Replacements in a nanobody modelled against LAMTOR5

The starting design was a 126-residue nanobody that sat on its target almost entirely through CDR3, which lay across a helix and the neighbouring strands. The target was the Ragulator complex protein LAMTOR5 from Otophysi. All structures here, and every gain or loss described, were computed estimates rather than measurements.

Target sequence: DNRLHIVASASIMEGALEQHLDDTMKNPAIVGVLCTDAQGHNLGCRGSLSDEHGGVVSVLAKQAASLTKDPTDSPTVCLESDSGNILVRTHGTITLAVHKMAS

Starting design: AVQLQASGGGFVQPGGSLRLSCAASGFTFSDYPMGWFRQAPGKEREFVSAISSDGGSTYYADSVKGRFTISRDNSKNTVYLQMNSLRAEDTATYYCARFLVQFDFPFRDEDWYDVWGQGTQVTVSS

Predicted starting complex, target first:
């Protein structure tokens, strides 16, 4: 039962993930960070990236992966704008999005 | 100030060995995965190797697998690249880099690295 497993895993790791998110935000180049599950549910976020971005981030990562023939090939999506770059990439069942400014 | 200082490059004959070092300062080194990249003249910078924050997982480009070994000593804030069986195509400037976030799954794409050393030159020539 994947849904029950995902919920249990998030519960067990919630404190560790929150600490990783807090530590990541200590990097002054990073203005936002967001982790989602494979369905776009928010596992944790900070700064400029929030719960409302989860679905979009997840869809972008999935659609980018469809451009490759190798299902293990997880490309990086880089959205460049005047407000910095948003980097999105899937690792396993988790999608990570980071909003960074040029340093 | 957050800094990375790579050293250990030099001239070496094909088949030779070199060990690169990268000393880190200004941040909690043991919390970050680290990587090595290289850039030959006229080419784009390419991934060489990466290592998890505790050293438990290592990653290599196919072109160096079996010849290069990445390691780290968190007590010395240093990441290393042992390069054996060197070839002419390994000639490049080698850069160490810090993975952008404190998650232990370093990516190969240089866009995910935010602090870069100045690099150290490795030249493999007979």
């Amino acid at each position: 039962d994947n849904r029950l497993h995902i919920v249990a895993s998030a519960s067990i790791m919630e404190g560790a993930l929150e600490q990783h998110l807090d530590d990541t935000m200590k990097n002054p180049a990073i203005v936002g960070v967001l982790c989602t599950d494979a369905q776009g549910h928010n596992l944790g976020c900070r700064g400029s990236l929030s719960d409302e971005h989860g679905g979009v981030v997840s869809v972008l990562a999935k659609q980018a992966a469809s451009l490759t023939k190798d299902p293990t090939d997880s490309p990086t999506v880089c959205l460049e704008s005047d407000s910095g770059n948003i980097l999105v990439r899937t690792h396993g069942t988790i999608t990570l999005a980071v909003h960074k400014m040029a340093s | 100030a957050v800094q990375l200082q790579a050293s250990g490059g030099g001239f070496v004959q094909p088949g030779g060995s070199l060990r690169l070092s990268c000393a880190a300062s200004g941040f909690t080194f043991s919390d970050y995965p680290m990587g090595w990249f290289r850039q030959a003249p006229g080419k784009e910078r390419e991934f060489v190797s990466a290592i998890s924050s505790d050293g438990g997982s290592t990653y290599y480009a196919d072109s160096v697998k079996g010849r290069f070994t990445i390691s780290r000593d968190n007590s010395k804030n240093t990441v290393y690249l042992q390069m054996n069986s060197l070839r002419a195509e390994d000639t490049a400037t080698y850069y160490c880099a810090r993975f952008l976030v404190q998650f232990d799954f370093p990516f190969r794409d240089e866009d995910w690295y935010d602090v870069w050393g100045q690099g150290t030159q490795v030249t493999v020539s007979s």

Residues are numbered sequentially along each chain, not by an antibody scheme. The binder's V101, Q102 and F103 lay along the target helix, while its L100 rested on target I30 and V98. Binder F105, F107 and W112 covered the strands, and binder D109, D111 and D114 made hydrogen bonds around them. From CDR1, D31 came close to the target's D23. Each mutant was made from the best design so far, called the template, and compared with it.

The first mutant, F107Y, replaced a phenylalanine that lay against R89 and H91 on a target strand. Relative to the template, F107Y was predicted to bind far worse. The mutant could not be placed reliably on the target, so there were no new contacts to explain the result. Tyrosine adds only a hydroxyl, which may have been hard to accommodate in this template.

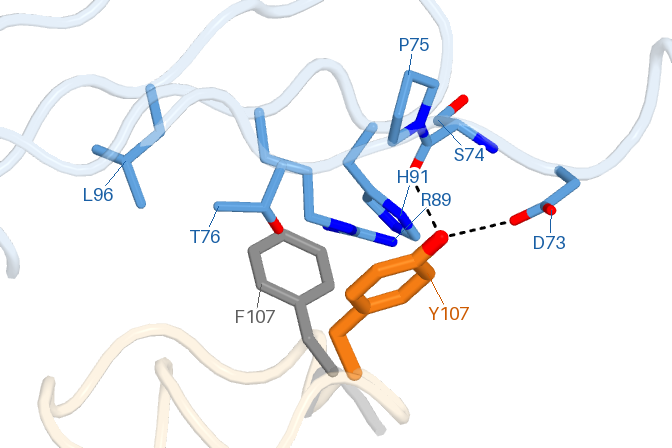
F107Y is shown near target T76, R89, H91 and L96, with the old side chain in gray, the new one in orange and the target's residues in blue. Dashes in these pictures mark polar contacts in a single prediction; the text counts only contacts that most of the models share.

In V101T/Q102G, the old valine had touched target T24, and the glutamine had leaned on target D23 and made a backbone hydrogen bond to H20. This pair tended to improve predicted binding, and it became the template. T101 kept the contact with T24, and G102 made backbone hydrogen bonds to both H20 and T24. Elsewhere, binder D31 gained contact with target D23 and a salt bridge to K26, and binder L100 gained a backbone hydrogen bond to target N27. The small, flexible glycine may have let the loop settle against the helix, though its effect was not separated from that of the threonine.

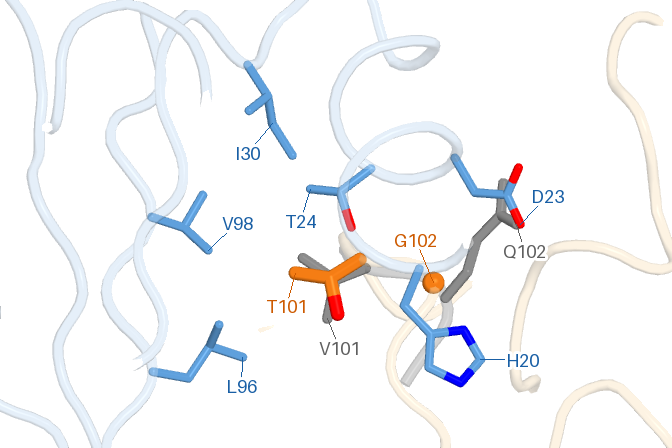
V101T/Q102G is shown with target H20, D23, T24 and I30.

F103S replaced a ring that sat among target L17, H20 and L21 of the helix and L96 of a strand. The F103S variant was expected to bind the target less avidly than the template. Serine found no lasting contact, binder G102 lost its backbone hydrogen bonds to the helix, and binder D31 no longer rested on target D23. The ring probably both filled a hydrophobic hollow and held the adjoining backbone in place.

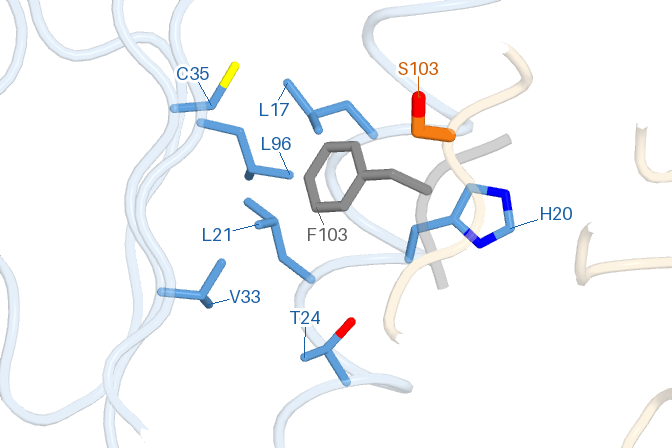
F103S is shown with target L17, H20, L21 and L96.

F103I put a branched aliphatic side chain in place of the same ring between the target's helix and L96. Relative to the template, F103I made the nanobody a poorer predicted binder. Isoleucine touched target L17 and C35 but not H20, L21 or L96. Hydrophobic character alone was apparently insufficient, and the breadth of phenylalanine seemed to suit the hollow better.

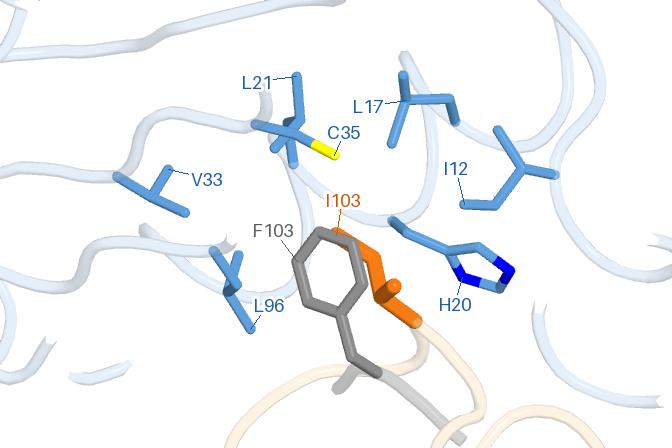
F103I is shown with target L17, H20, L21, C35 and L96.

F105P changed the phenylalanine that covered target H91, I94 and L96. Against the target, F105P made for a worse binder in the predictions. Proline reached only H91, and binder D31 again came away from target D23. The lost hydrophobic cover was a likely cause, although proline's restriction of the backbone could also have contributed.

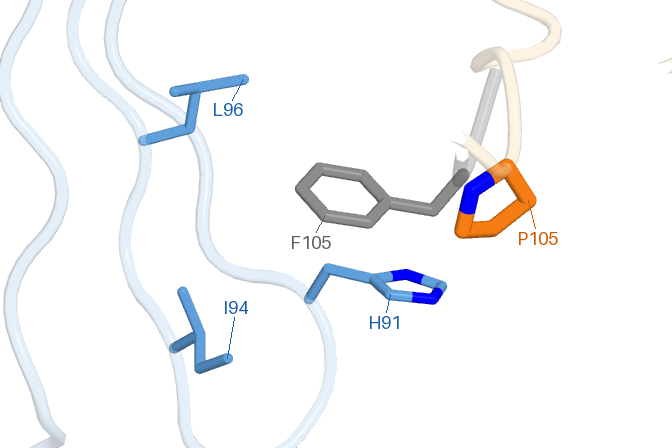
F105P is shown with target H91, I94 and L96.

F105L/W112Y altered that phenylalanine together with a tryptophan that hydrogen-bonded to target T76 and spread over T76, L87, V88, R89, L96 and V98. The pair seemed to diminish computed affinity sharply. No trustworthy arrangement of the complex emerged. Both new side chains were smaller and may have left the strands poorly covered, but the loss could not be assigned to either one.

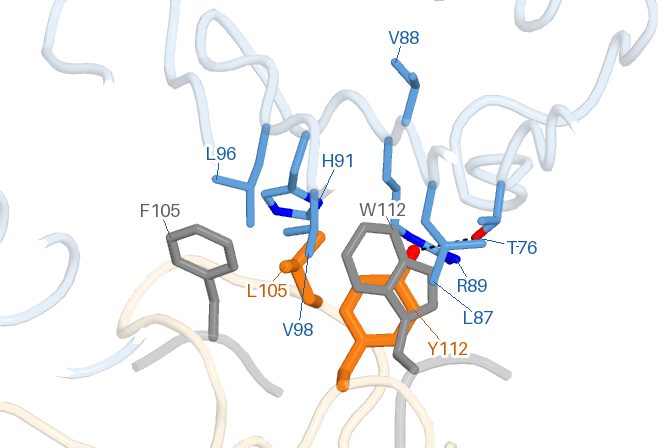
F105L/W112Y is shown with target T76, L87, R89, H91, L96 and V98.

G102L/F107E replaced the glycine whose backbone bonded to target H20 and T24, and the ring lying on target R89 and H91. Relative to the template, G102L/F107E was expected to bind far worse. L102 touched H20 without the backbone bonds, while E107 formed a salt bridge with R89 and left H91. Binder D111 gained contacts with target L87 and K100, but binder D31 lost its hold on target D23 and K26, and binder L100 its bond to target N27. The new salt bridge apparently could not make up for a loosened helix side and a missing ring.

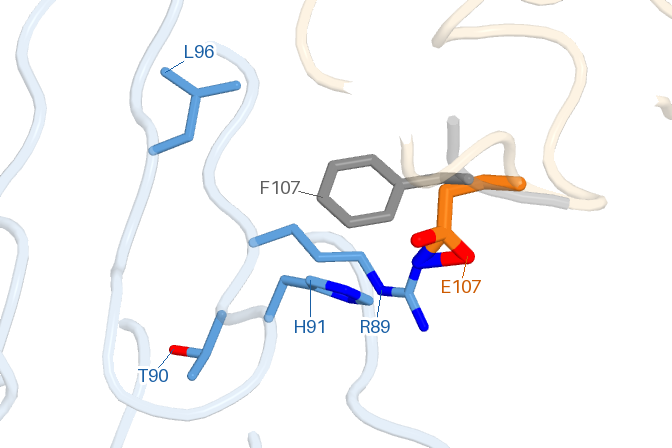
F107E is shown with target R89, T90, H91 and L96.

In L100F/T101S, the old leucine had rested on target I30 and V98 with a backbone hydrogen bond to N27, and the threonine had rested on target T24. This combination tended to worsen modelled binding by a wide margin. F100 kept I30 and V98 and reached T24, but lacked the bond to N27, and S101 only grazed the helix. Binder G102 lost its bond to T24, and binder D31 its packing on target D23 and salt bridge to K26. The larger ring may have displaced the loop, or the threonine's methyl group may have been needed to seat it.

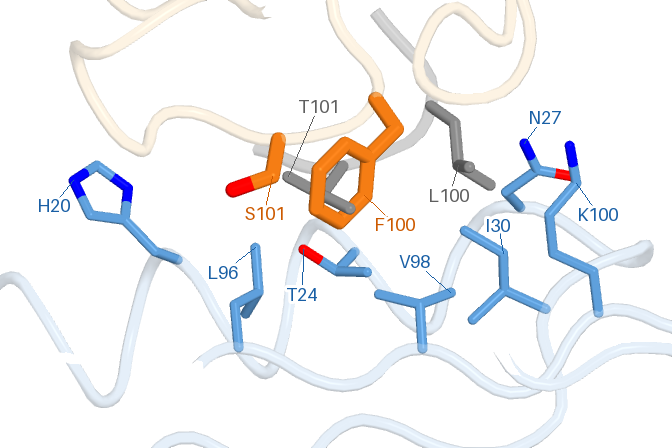
L100F/T101S is shown with target H20, T24, N27, I30 and V98.

R108P/D111E changed an arginine that only brushed target R89 and an aspartate in faint contact with target L87 and K100. The R108P/D111E variant was predicted to bind the target more avidly than the template, and both replacements were carried forward. P108 settled against R89, E111 stayed at the fringe near L87, and binder D109 gained a salt bridge to R89. Removing a positive charge beside the target's arginine, or stiffening the loop with proline, could have favored that bridge, but neither replacement was tried alone.

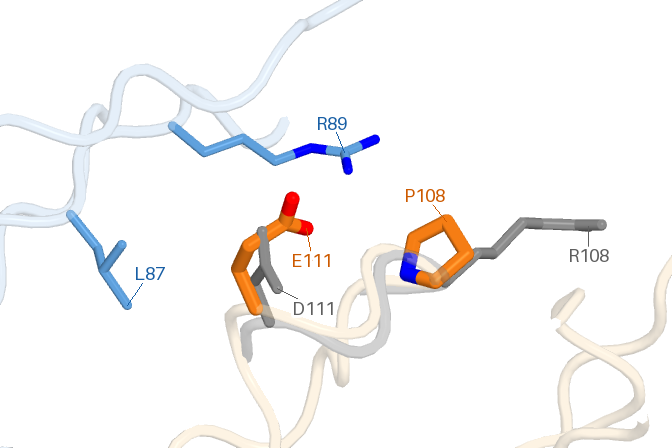
R108P/D111E is shown with target L87 and R89.

T101N/F107I replaced the threonine on target T24 and the phenylalanine on target R89 and H91. Relative to the template, it made the nanobody a much poorer binder by computation. The binder shifted on the target. N101 touched T24 and made a backbone hydrogen bond to it, while I107 kept only R89. The links from binder D31, L100 and G102 to target K26, N27 and T24, respectively, were lost. Either replacement could have caused the shift, which probably cost more than the new bond supplied.

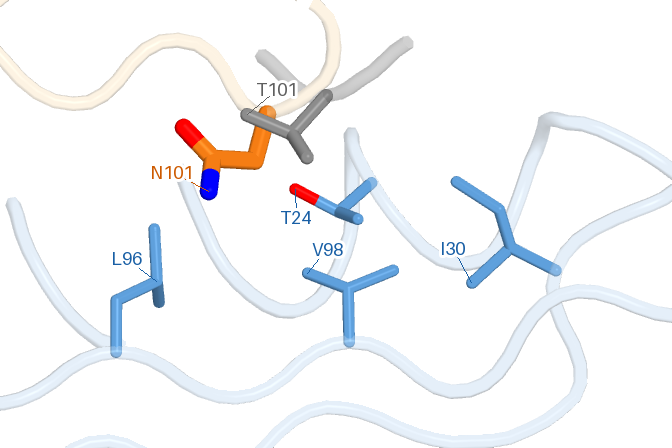
T101N is shown with target T24, I30, L96 and V98.

F103N/F107Y changed the ring that in this template touched target L17, H20, L21, C35 and L96, along with the ring on target R89 and H91. Against the target, the pair made for a worse predicted binder. N103 touched only H20, and binder G102 lost its backbone bonds to the helix, as it had with F103S. Y107 lay on R89 and hydrogen-bonded to H91, and binder L100 gained contact with target K100. Emptying the hydrophobic hollow was a plausible cause. Tyrosine at 107 found a place here, and the contacts did not explain why it had fared so badly alone.

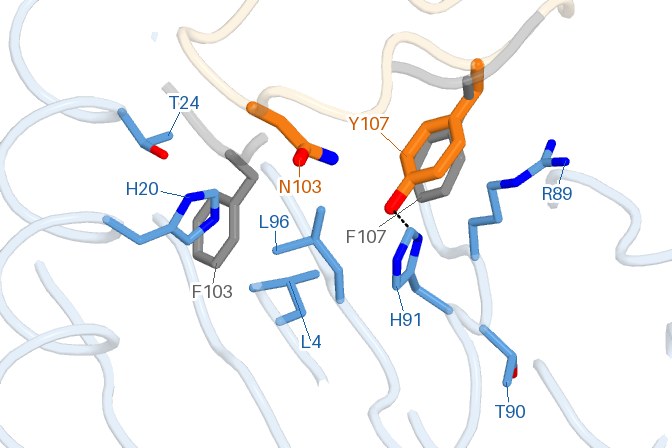
F103N/F107Y is shown with target H20, T24, R89, H91 and L96.

W112L replaced the tryptophan that bonded to target T76 and spanned the strand residues L87, V88, R89, L96 and V98. W112L seemed to diminish predicted affinity greatly. The modelling gave this mutant no dependable position on the target. Leucine has neither the broad face of an indole nor its hydrogen-bond donor, so it probably could not do the same work.

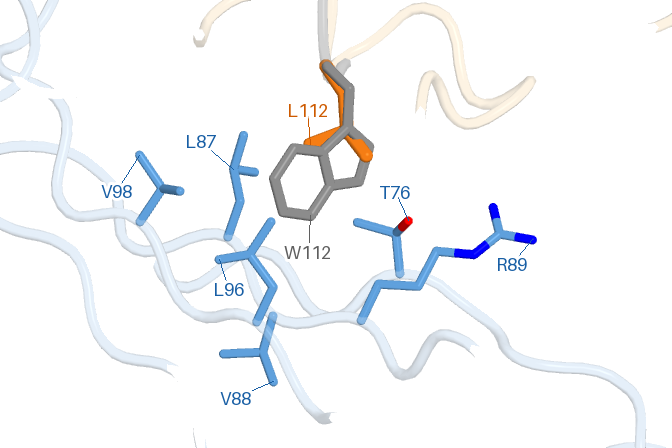
W112L, laid onto the template's pose, is shown with target T76, L87, V88, R89, L96 and V98.

D114L changed an aspartate that hydrogen-bonded to N27 in a target loop. Relative to the template, D114L was computed to bind far worse. Leucine hardly reached N27, and the backbone bond from binder L100 to the same residue also disappeared. The aspartate likely supported a small polar network around N27 that a hydrocarbon side chain could not sustain.

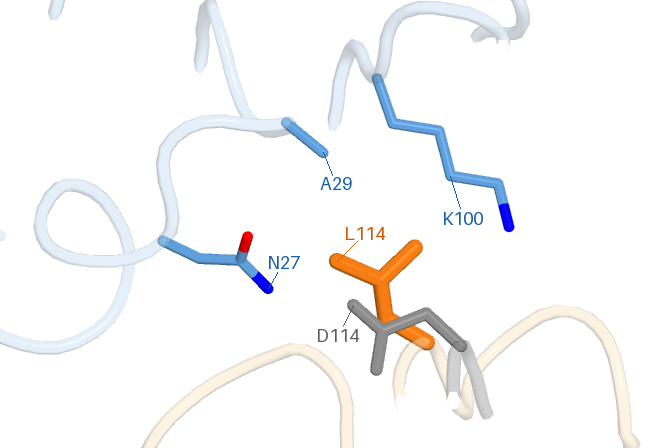
D114L is shown with target N27, A29 and K100.

In D104S/D109Q, the first aspartate had only skimmed target H20, whereas the second had a hydrogen bond to target T76 and a salt bridge to R89. This pair tended to worsen predicted binding severely. The modelled complex was too uncertain for its contacts to be read. Loss of the charge facing R89 was a reasonable explanation, though a contribution from D104S could not be excluded.

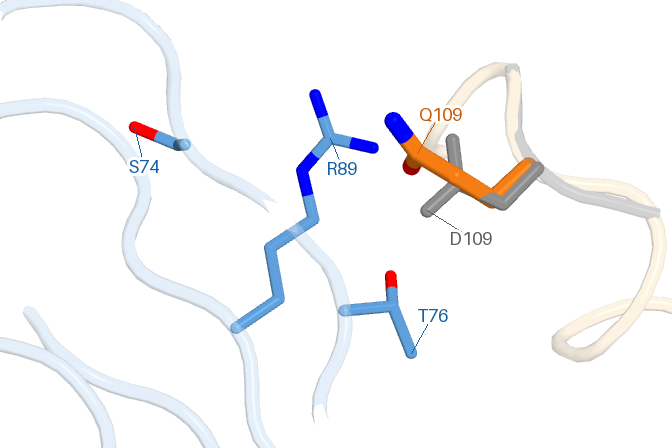
D109Q, laid onto the template's pose, is shown with target S74, T76 and R89.

D31S replaced the CDR1 aspartate that formed a salt bridge with target K26 while lying near the like charge of target D23. The D31S variant was expected to bind the target more avidly than the template, and it became the new template. Serine hydrogen-bonded to both D23 and K26 and rested against D23. Binder Y32 gained a hydrogen bond to the backbone of target N27, and binder L100 reached target K100. A neutral hydroxyl can pair with either charge, so relief of the repulsion and the new bonds probably outweighed the lost salt bridge.

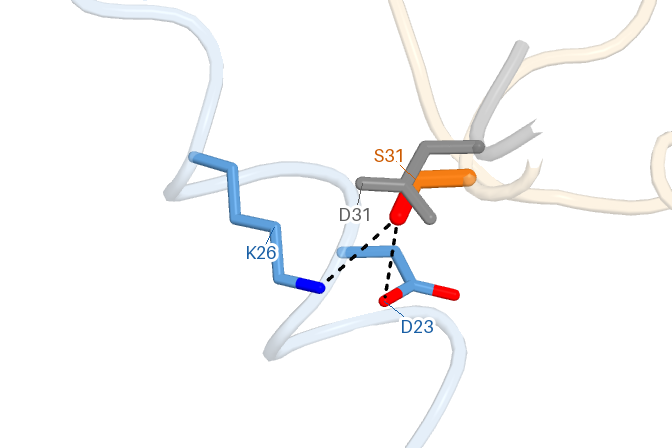
D31S is shown with target D23 and K26.

D109W replaced the aspartate that linked target T76 and R89. Relative to the template, D109W made the nanobody a far poorer binder in the predictions. Tryptophan lay against R89 but made neither the hydrogen bond nor the salt bridge, and binder W112 lost contact with target L96 and V98. The bulky ring seemed both to remove a polar anchor and to disturb the seating of W112.

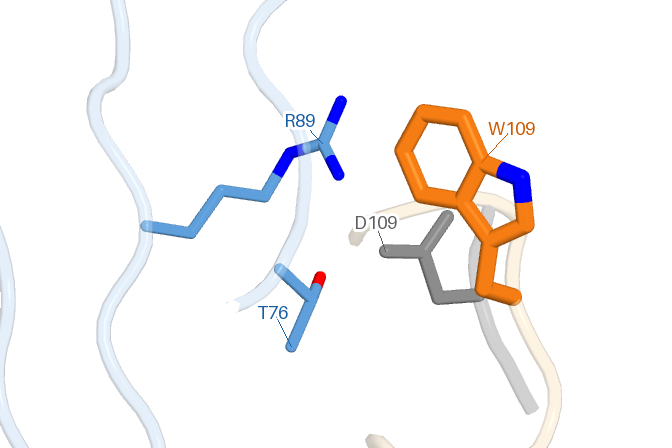
D109W is shown with target T76 and R89.

The best design overall was D31S/V101T/Q102G/R108P/D111E. It was predicted to bind far better than the starting design, and its interface was modelled with confidence.

Final design: AVQLQASGGGFVQPGGSLRLSCAASGFTFSSYPMGWFRQAPGKEREFVSAISSDGGSTYYADSVKGRFTISRDNSKNTVYLQMNSLRAEDTATYYCARFLTGFDFPFPDEEWYDVWGQGTQVTVSS

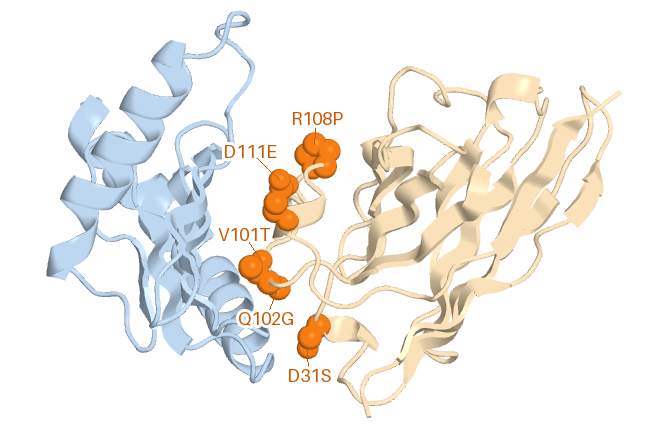
The whole final complex is shown with the target in pale blue, the binder in pale orange and the side chains that differ from the start as orange spheres.

Against this target, the predictions favored an aromatic core in CDR3. Binder F103 filled the hollow formed by target L17, H20, L21 and L96, binder F105 and F107 covered the strand surface around target H91, and binder W112 spanned the strands while bonding to target T76. Every mutant that changed one of these rings fared worse, even when the replacement was hydrophobic or aromatic. Around that core, the predictions favored aspartate at binder 109 for target T76 and R89, aspartate at binder 114 for target N27, and a small neutral hydrogen-bonding residue at binder 31, between target D23 and K26.

Along the target helix, the preferred binder segment was L100, T101 and G102, with backbone hydrogen bonds to target H20, T24 and N27. V101T/Q102G and R108P/D111E were each supported only as pairs. The predictions argued against shrinking the aromatic residues, trading the anchoring aspartates for hydrophobic side chains, and keeping a negative charge beside target D23. They also disfavored the paired replacements that added bulk at binder 100 or 102, where new contacts came at the expense of those backbone bonds.